Ranking nanobody variants against FluMu gp41

The target is Mu-like prophage FluMu protein gp41, from Bacillota: MKLNKPITKNGVEIAELNFDFNKITGNQIIAAEKEARLLGDTTPDSCYSKTFQAIIAARAANESVIVDDILNLSGADFIQATTVAANFLFGWALPGAHQENS

The starting nanobody, numbered sequentially along its chain: ELQLVESGGGLVQAGGSLTVSCAASGFTFSNNNMGWSRQAPGKERELVAMIRLDGNKKYADTVEGRFTISRDNAKNTLYLQMNSLKPEDTAMYYCVAVVFYYEGGTYKKYEYWGQGTQVTVSG

Structure prediction before any mutation:
């Protein structure tokens, strides 16, 4: 995803985030839920938690970022990054009833 | 804008093989689940195969063992390799992207469909 507002990390500009969810295991999902709780997340279903989604996005990113980098994105960039993680988490729905917001 | 363009359809003999492709643009291809659906004349659309953004795959029972879905994230291209083709595989084959948007404090699911590529199996 292209960032609307690039971030600078260790003197390097990051203008986009590239995600690889192929590396995310069940143990990493459980660990991300624990980390979200330690950060104060109380959302009953973690798949809908923005904190949990931010942790998953940071772990899936190919760029050297941590959850704090995701949390400090612009609002629009943060929403997009956490929505990408949600796409991974909502997973196995077959194409069904169509809803297009045109 | 999101665009899905299928190609590689055609006429093939029963027992033959064919690969159809889908070129995707207007979204980050690797961040979304992708699939192939087909519609035979006078029938409802049928999901044929799906590949998740984590690489996991599912197939309809009618094609399992014969069809293989794959994706090339570097080329933003989805593939369907069809082997051991049968006359009942004759259909319009559609590329499908399942995209979630966060709008108004909730997630909305959108399914985007290409125009399709015709596969006709003779014999």

All structures and binding effects here are computed predictions, and experiments might show something different.

1. The starting binder has no reliable modelled pose, so the contacts of its CDR3 residues Tyr102 and Tyr107 are unknown. Would p.Tyr102Leu + p.Tyr107Arg compromise its hold on the target? Prediction: Yes, the hold probably weakens. The variant cannot be placed reliably either, so no contact explains the result. The start remains the parent, the design on which the next changes are made.

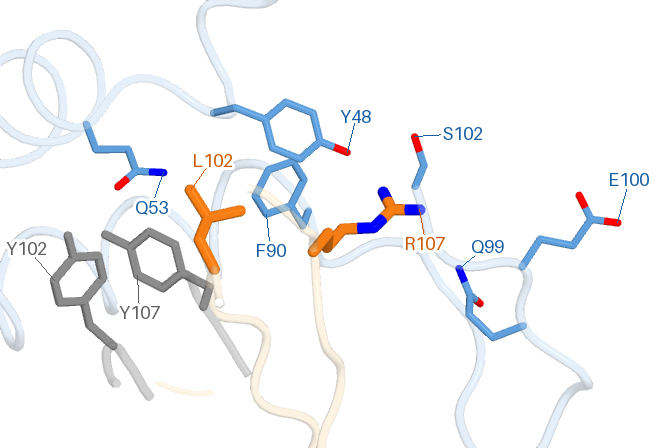
Changes p.Tyr102Leu + p.Tyr107Arg near target Tyr48, Gln53 and Phe90, with the old binder laid onto the new pose (old side chains gray, new ones orange, target residues blue). Only one of the repeated predictions is pictured each time, with dashes for its possible hydrogen bonds; the text counts only contacts that most of the models share.

2. Binder Asn56 in CDR2 and Tyr101 in CDR3 likewise have no known partners. Does p.Asn56Val + p.Tyr101Leu reduce affinity? Prediction: No, it raises it greatly, and this becomes the parent. A well-defined pose appears, in which Leu101 grazes target Thr83 and Val56 makes no lasting contact. The smaller leucine may let CDR3 settle against the target, though neither change is tested alone.

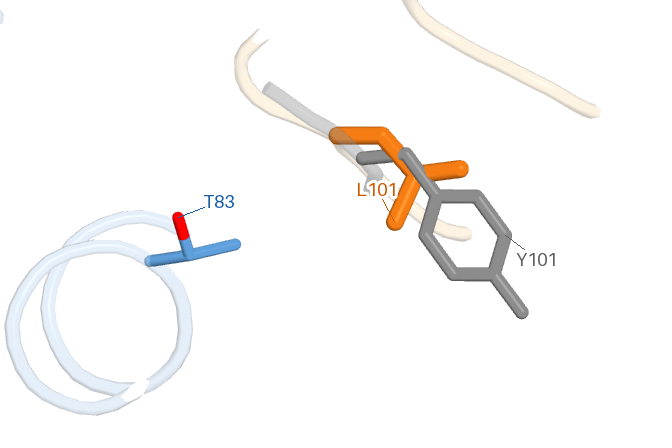
Change p.Tyr101Leu beside target Thr83.

3. Binder Leu53 in CDR2 rests on target Phe21, Asn87 and Phe88. Tyr107 hydrogen-bonds to target Lys50 and Gln53 and lies against Thr83, Ala86 and Phe90. How does p.Leu53Met + p.Tyr107Asp look for binding? Prediction: Poor; binding deteriorates. Met53 keeps the same neighbours. Asp107 forms a salt bridge with Lys50 and still bonds to Gln53, but that probably cannot repay the lost packing of the ring.

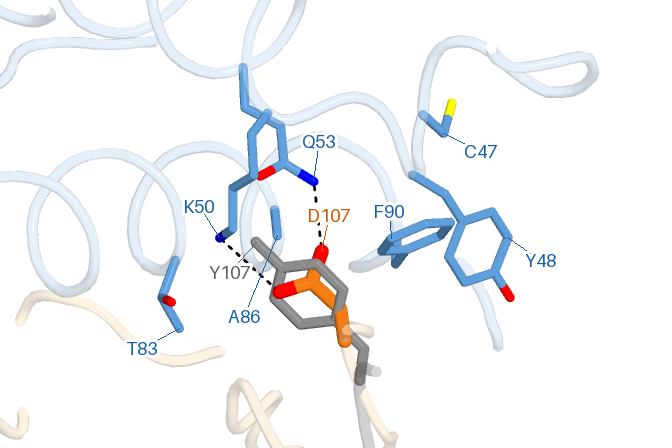
Change p.Tyr107Asp among target Lys50, Gln53 and Phe90.

4. In CDR3, Val98 leans on target Trp92, and Val99 brushes target Asn87. What's the likely effect of p.Val98Arg + p.Val99Arg? Prediction: Likely a gain in binding, and both changes carry forward. Arg98 still packs against Trp92, hydrogen-bonds to its backbone and forms a salt bridge with target Glu100, while Arg99 only brushes Asn87. A long side chain with a charged tip plausibly suits this aromatic and acidic loop, although the gain belongs to the pair.

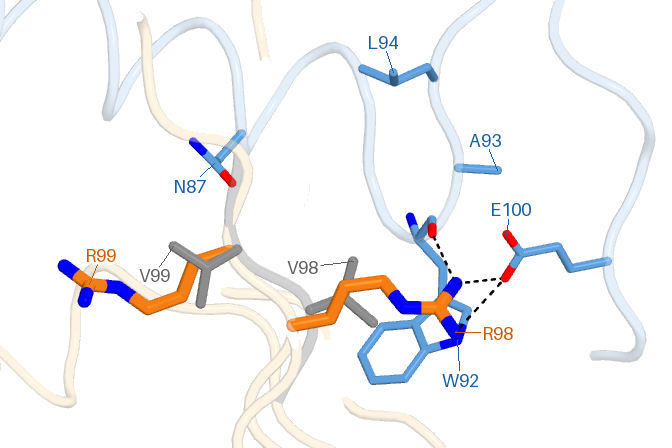
Changes p.Val98Arg + p.Val99Arg with target Asn87, Trp92 and Glu100.

5. Binder Asn31 in CDR1 touches target Val84. Phe100 in CDR3 makes a backbone hydrogen bond to target Asn87 and nestles among Phe90, Trp92, Ala93 and Leu94. With p.Asn31Gln + p.Phe100His, would the binder hold on more firmly? Prediction: No, far less firmly. No dependable pose remains. Histidine is smaller and more polar than phenylalanine and may suit that hydrophobic patch poorly, though Gln31 could contribute.

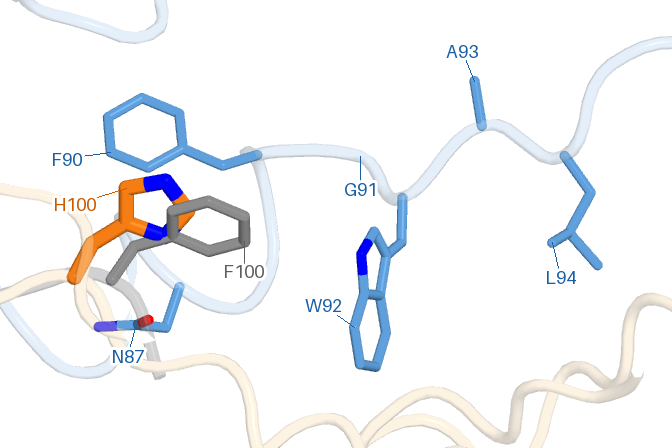
Change p.Phe100His among target Asn87, Phe90, Trp92 and Leu94.

6. In CDR1, Asn31 sits against target Val84, while Met34 just reaches target Trp92. Would p.Asn31Tyr + p.Met34Val compromise the hold? Prediction: Yes, it likely would. Tyr31 keeps Val84, packs against target Phe19 and hydrogen-bonds to its backbone, and Val34 still skims Trp92. These contacts do not explain the loss. Position 34 usually faces a nanobody's core, so valine might disturb the loop's support.

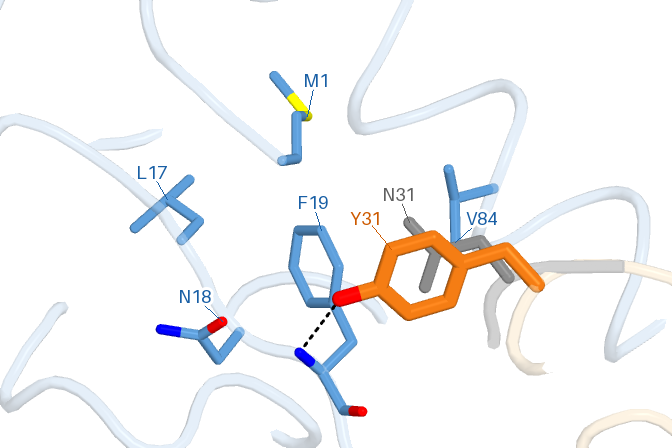
Change p.Asn31Tyr near target Phe19 and Val84.

7. Binder Leu53 covers target Phe21, Asn87 and Phe88, and Tyr102 lies against target Lys50 and Ile79. Does p.Leu53Gly + p.Tyr102Phe reduce affinity? Prediction: Yes, it reduces it sharply. The binder can no longer be placed with confidence. Glycine removes a hydrophobic side chain and phenylalanine removes a hydroxyl, and either loss could matter.

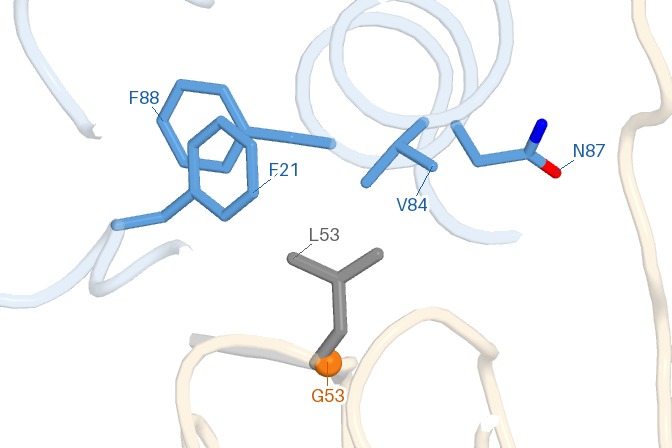
Change p.Leu53Gly near target Phe21 and Phe88, with the variant laid onto the parent's pose.

8. Binder Arg98 engages target Trp92 and Glu100. Tyr107 bonds to target Lys50 and Gln53, with Tyr48 and Phe90 among its packing partners. How does p.Arg98Phe + p.Tyr107Phe look for binding? Prediction: Very poor; binding deteriorates badly. The pose becomes uncertain. Phenylalanine offers neither arginine's charge nor tyrosine's hydroxyl, which suggests that polar contacts matter at one or both sites.

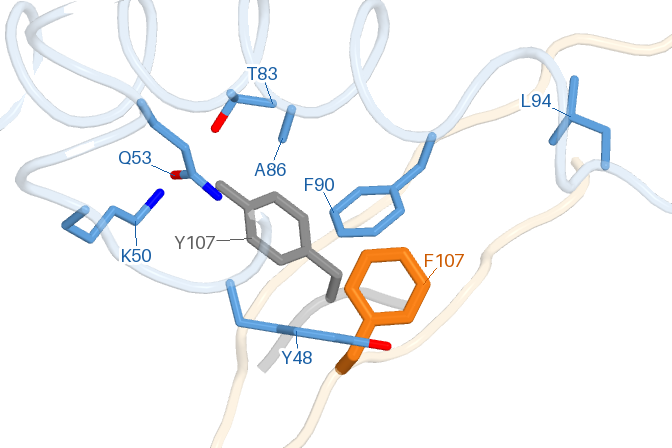
Change p.Tyr107Phe among target Tyr48, Lys50, Gln53 and Phe90.

9. Binder Phe100 fills the patch around target Phe90 and Trp92, and Tyr102 meets target Lys50 and Ile79. What's the likely effect of p.Phe100Met + p.Tyr102Trp? Prediction: Likely a large loss in binding. No trustworthy pose emerges. Both replacements are hydrophobic, so shape probably counts too: methionine lacks a flat ring, and tryptophan needs more room.

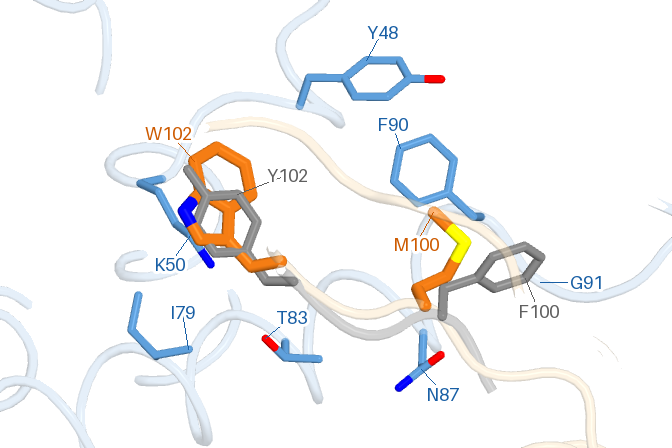
Changes p.Phe100Met + p.Tyr102Trp with target Lys50, Ile79, Asn87 and Phe90.

10. In CDR2, Leu53 and Asp54 both contact target Phe21 and Phe88. Given p.Leu53Gly + p.Asp54Glu, would the binder hold on more firmly? Prediction: No, less firmly. Glu54 keeps both partners, but Gly53 loses steady contact, probably leaving the two rings less covered. The pose survives, so glycine here does not always bring a collapse like that of round 7.

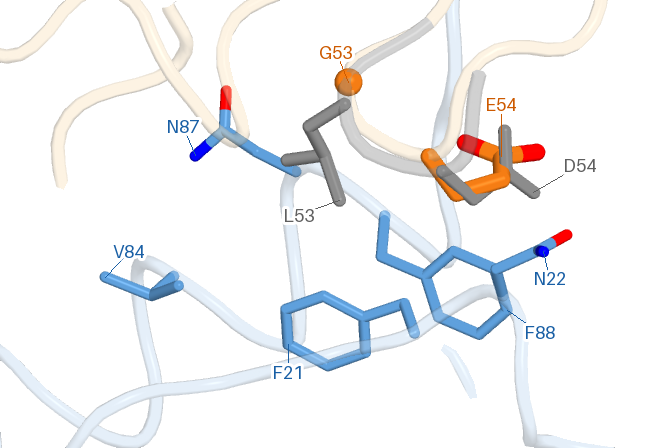
Changes p.Leu53Gly + p.Asp54Glu beside target Phe21, Asn87 and Phe88.

11. Binder Tyr102 and Tyr107 together cover a helical surface that includes target Lys50, Ile79 and Phe90. Would p.Tyr102Glu + p.Tyr107Met compromise the hold? Prediction: Yes, probably severely. There is no reliable pose to inspect. Glutamate could in principle pair with Lys50, but giving up two rings and the hydrogen bonds of Tyr107 likely costs much more.

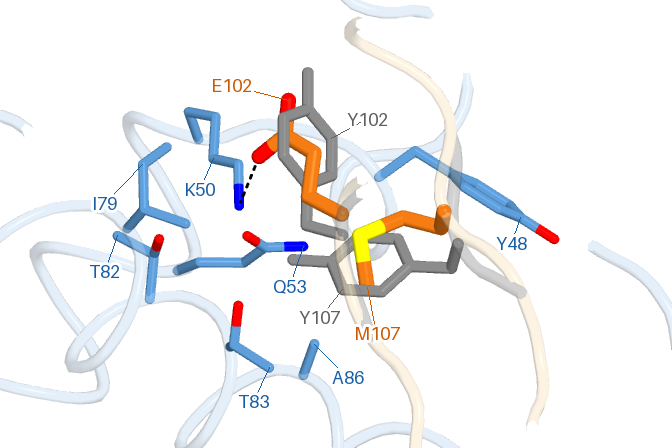
Changes p.Tyr102Glu + p.Tyr107Met near target Lys50, Gln53 and Ile79.

12. Binder Leu53 contacts target Phe21 and Phe88, while Tyr107 spans the space between target Gln53 and Phe90. Does p.Leu53Tyr + p.Tyr107Ser reduce affinity? Prediction: Yes, by a wide margin. The binder's placement is unresolved. Serine keeps a hydroxyl but is probably too short to deliver it to the same partners, and Tyr53 may crowd its site.

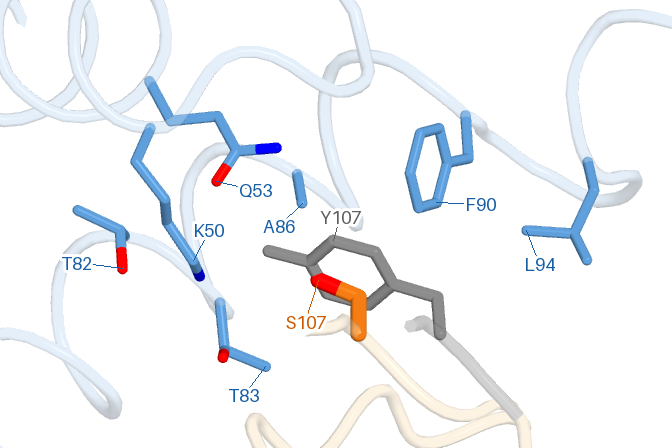
Change p.Tyr107Ser near target Lys50, Gln53 and Phe90, with the variant laid onto the parent's pose.

13. Binder Gly35 in CDR1 lightly touches target Trp92, and Tyr102 rests on target Lys50 and Ile79. How does p.Gly35Phe + p.Tyr102Trp look for binding? Prediction: Very poor; binding falls steeply. Trp102 keeps both partners, but Phe35 finds no steady one and the pose shifts. Binder Asn33 and Arg98 lose their hydrogen bonds to the target backbone at Gly91 and Trp92. The added bulk may push the binder out of register with that loop.

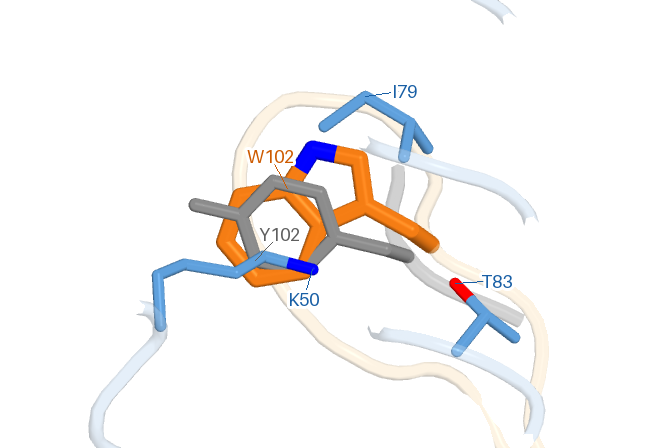
Change p.Tyr102Trp beside target Lys50, Ile79 and Thr83.

14. Binder Met50 in CDR2 and Arg98 both press on target Trp92, and Arg98 also pairs with target Glu100. What's the likely effect of p.Met50Tyr + p.Arg98Phe? Prediction: Likely a large loss in binding. In a shifted pose, Tyr50 bonds to the backbone of target Gly91 and Phe98 meets target Pro95. Neither packs against Trp92, and binder Asn33 and Leu47 lose it too. Removing arginine's polar anchors may let the loop slip.

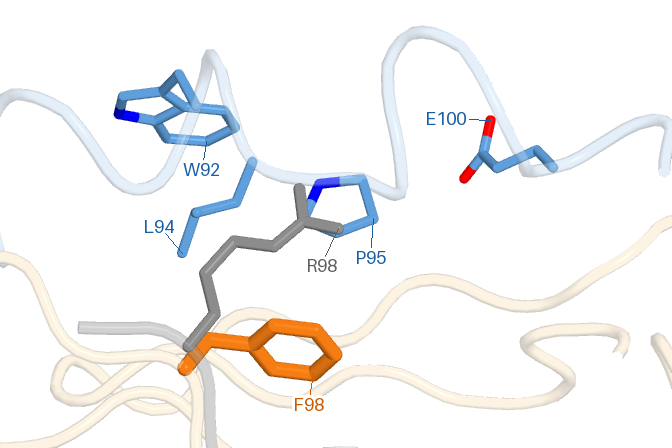
Change p.Arg98Phe with target Trp92, Pro95 and Glu100.

15. Binder Asp54 touches target Phe21 and Phe88, and Arg98 links target Trp92 and Glu100. With p.Asp54Glu + p.Arg98Lys, would the binder hold on more firmly? Prediction: No, less firmly. Glu54 adds a backbone hydrogen bond to target Asn22, while Lys98 keeps the Trp92 contacts but lacks the salt bridge. Lysine's shorter reach may be responsible, although Glu54 also features in the loss in round 10.

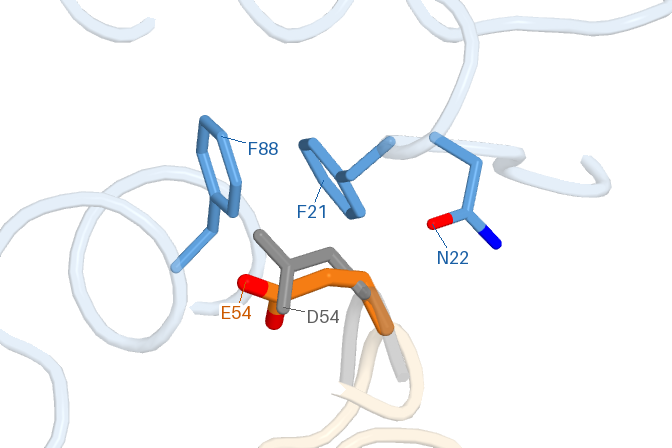
Change p.Asp54Glu near target Phe21, Asn22 and Phe88.

16. In CDR3, Tyr102 leans on target Lys50 and Ile79, whereas Lys109 has no regular partner. Would p.Tyr102Leu + p.Lys109His compromise the hold? Prediction: Yes, probably a great deal. The modelled pose is no longer dependable. Leucine may cover those side chains less well than tyrosine, and the loss of positive charge at 109 could also count.

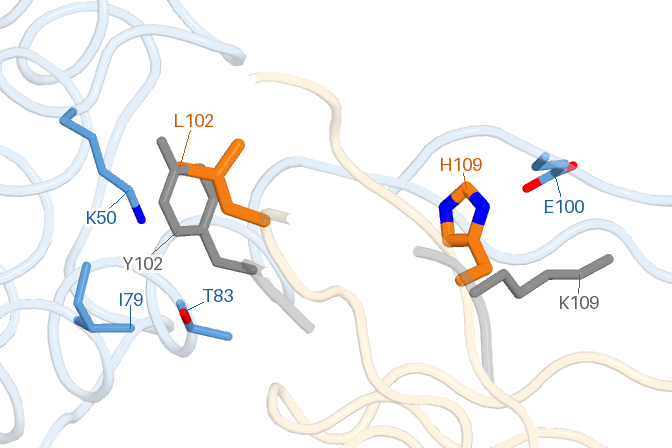
Changes p.Tyr102Leu + p.Lys109His with target Lys50, Ile79 and Glu100.

17. Binder Phe100 sits among target Phe90, Trp92 and Leu94, and Leu101 grazes target Thr83. Does p.Phe100Asp + p.Leu101Tyr reduce affinity? Prediction: Yes, drastically. No clear pose is found. Burying a charge in a hydrophobic patch is likely costly, and the variant also restores the Tyr101 of the poorly placed starting design.

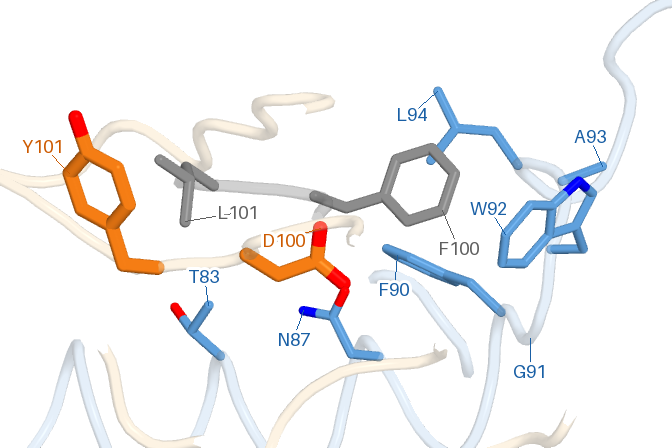
Changes p.Phe100Asp + p.Leu101Tyr near target Thr83, Phe90 and Trp92, with the variant laid onto the parent's pose.

18. Binder Asn32 in CDR1 makes no consistent contact, and Met50 rests on target Trp92. How does p.Asn32Leu + p.Met50Tyr look for binding? Prediction: Promising; binding improves, and both changes are kept. Tyr50 packs against Trp92, binder Arg52 gains contact with target Gly91, and Leu32 has no steady partner. An aromatic neighbour may suit Trp92 provided Arg98 is present, unlike in round 14, though Leu32 could help indirectly.

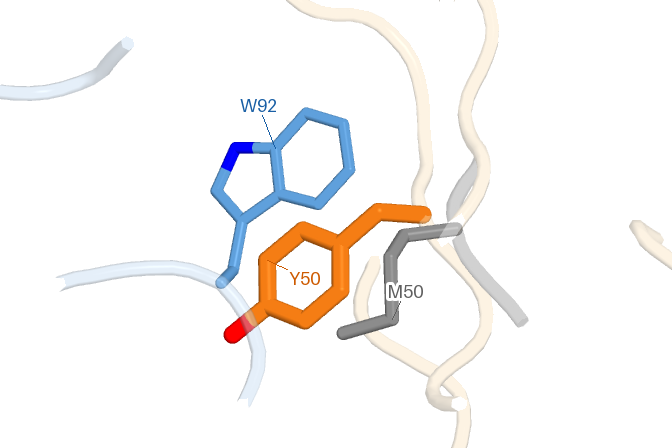
Change p.Met50Tyr beside target Trp92.

The best design combines p.Asn32Leu + p.Met50Tyr + p.Asn56Val + p.Val98Arg + p.Val99Arg + p.Tyr101Leu. It has a confidently modelled interface and is predicted to bind far better than the start.

Its sequence: ELQLVESGGGLVQAGGSLTVSCAASGFTFSNLNMGWSRQAPGKERELVAYIRLDGVKKYADTVEGRFTISRDNAKNTLYLQMNSLKPEDTAMYYCVARRFLYEGGTYKKYEYWGQGTQVTVSG

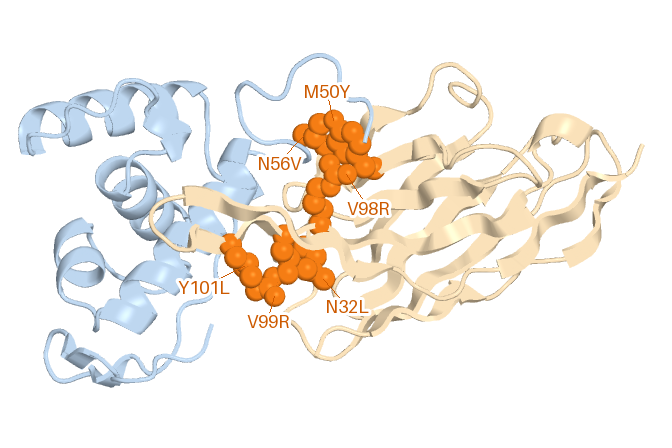
The whole final complex, with the target pale blue, the binder pale orange and side chains that differ from the start as orange spheres.

The predictions favor a binder that surrounds target Trp92 and hydrogen-bonds to the nearby backbone. Binder Leu47, Tyr50 and Phe100 supply hydrophobic packing, while Asn33, Arg52 and Arg98 supply polar groups for the bonds. Designs with arginine at 98 fare best, although in the final model the salt bridge to target Glu100 comes from Lys109.

On the target's helices, the predictions favor leucine at binder position 53 against target Phe21 and Phe88, and tyrosine at 102 against target Lys50 and Ile79. They also favor tyrosine at 107, which combines broad packing with hydrogen bonds to target Lys50 and Gln53.

They argue against replacing binder Phe100, Tyr102 or Tyr107, even with other aromatics, and against glycine at 53 or phenylalanine at 35 or 98. Because every change is tested in a pair, these preferences for single positions remain inferences.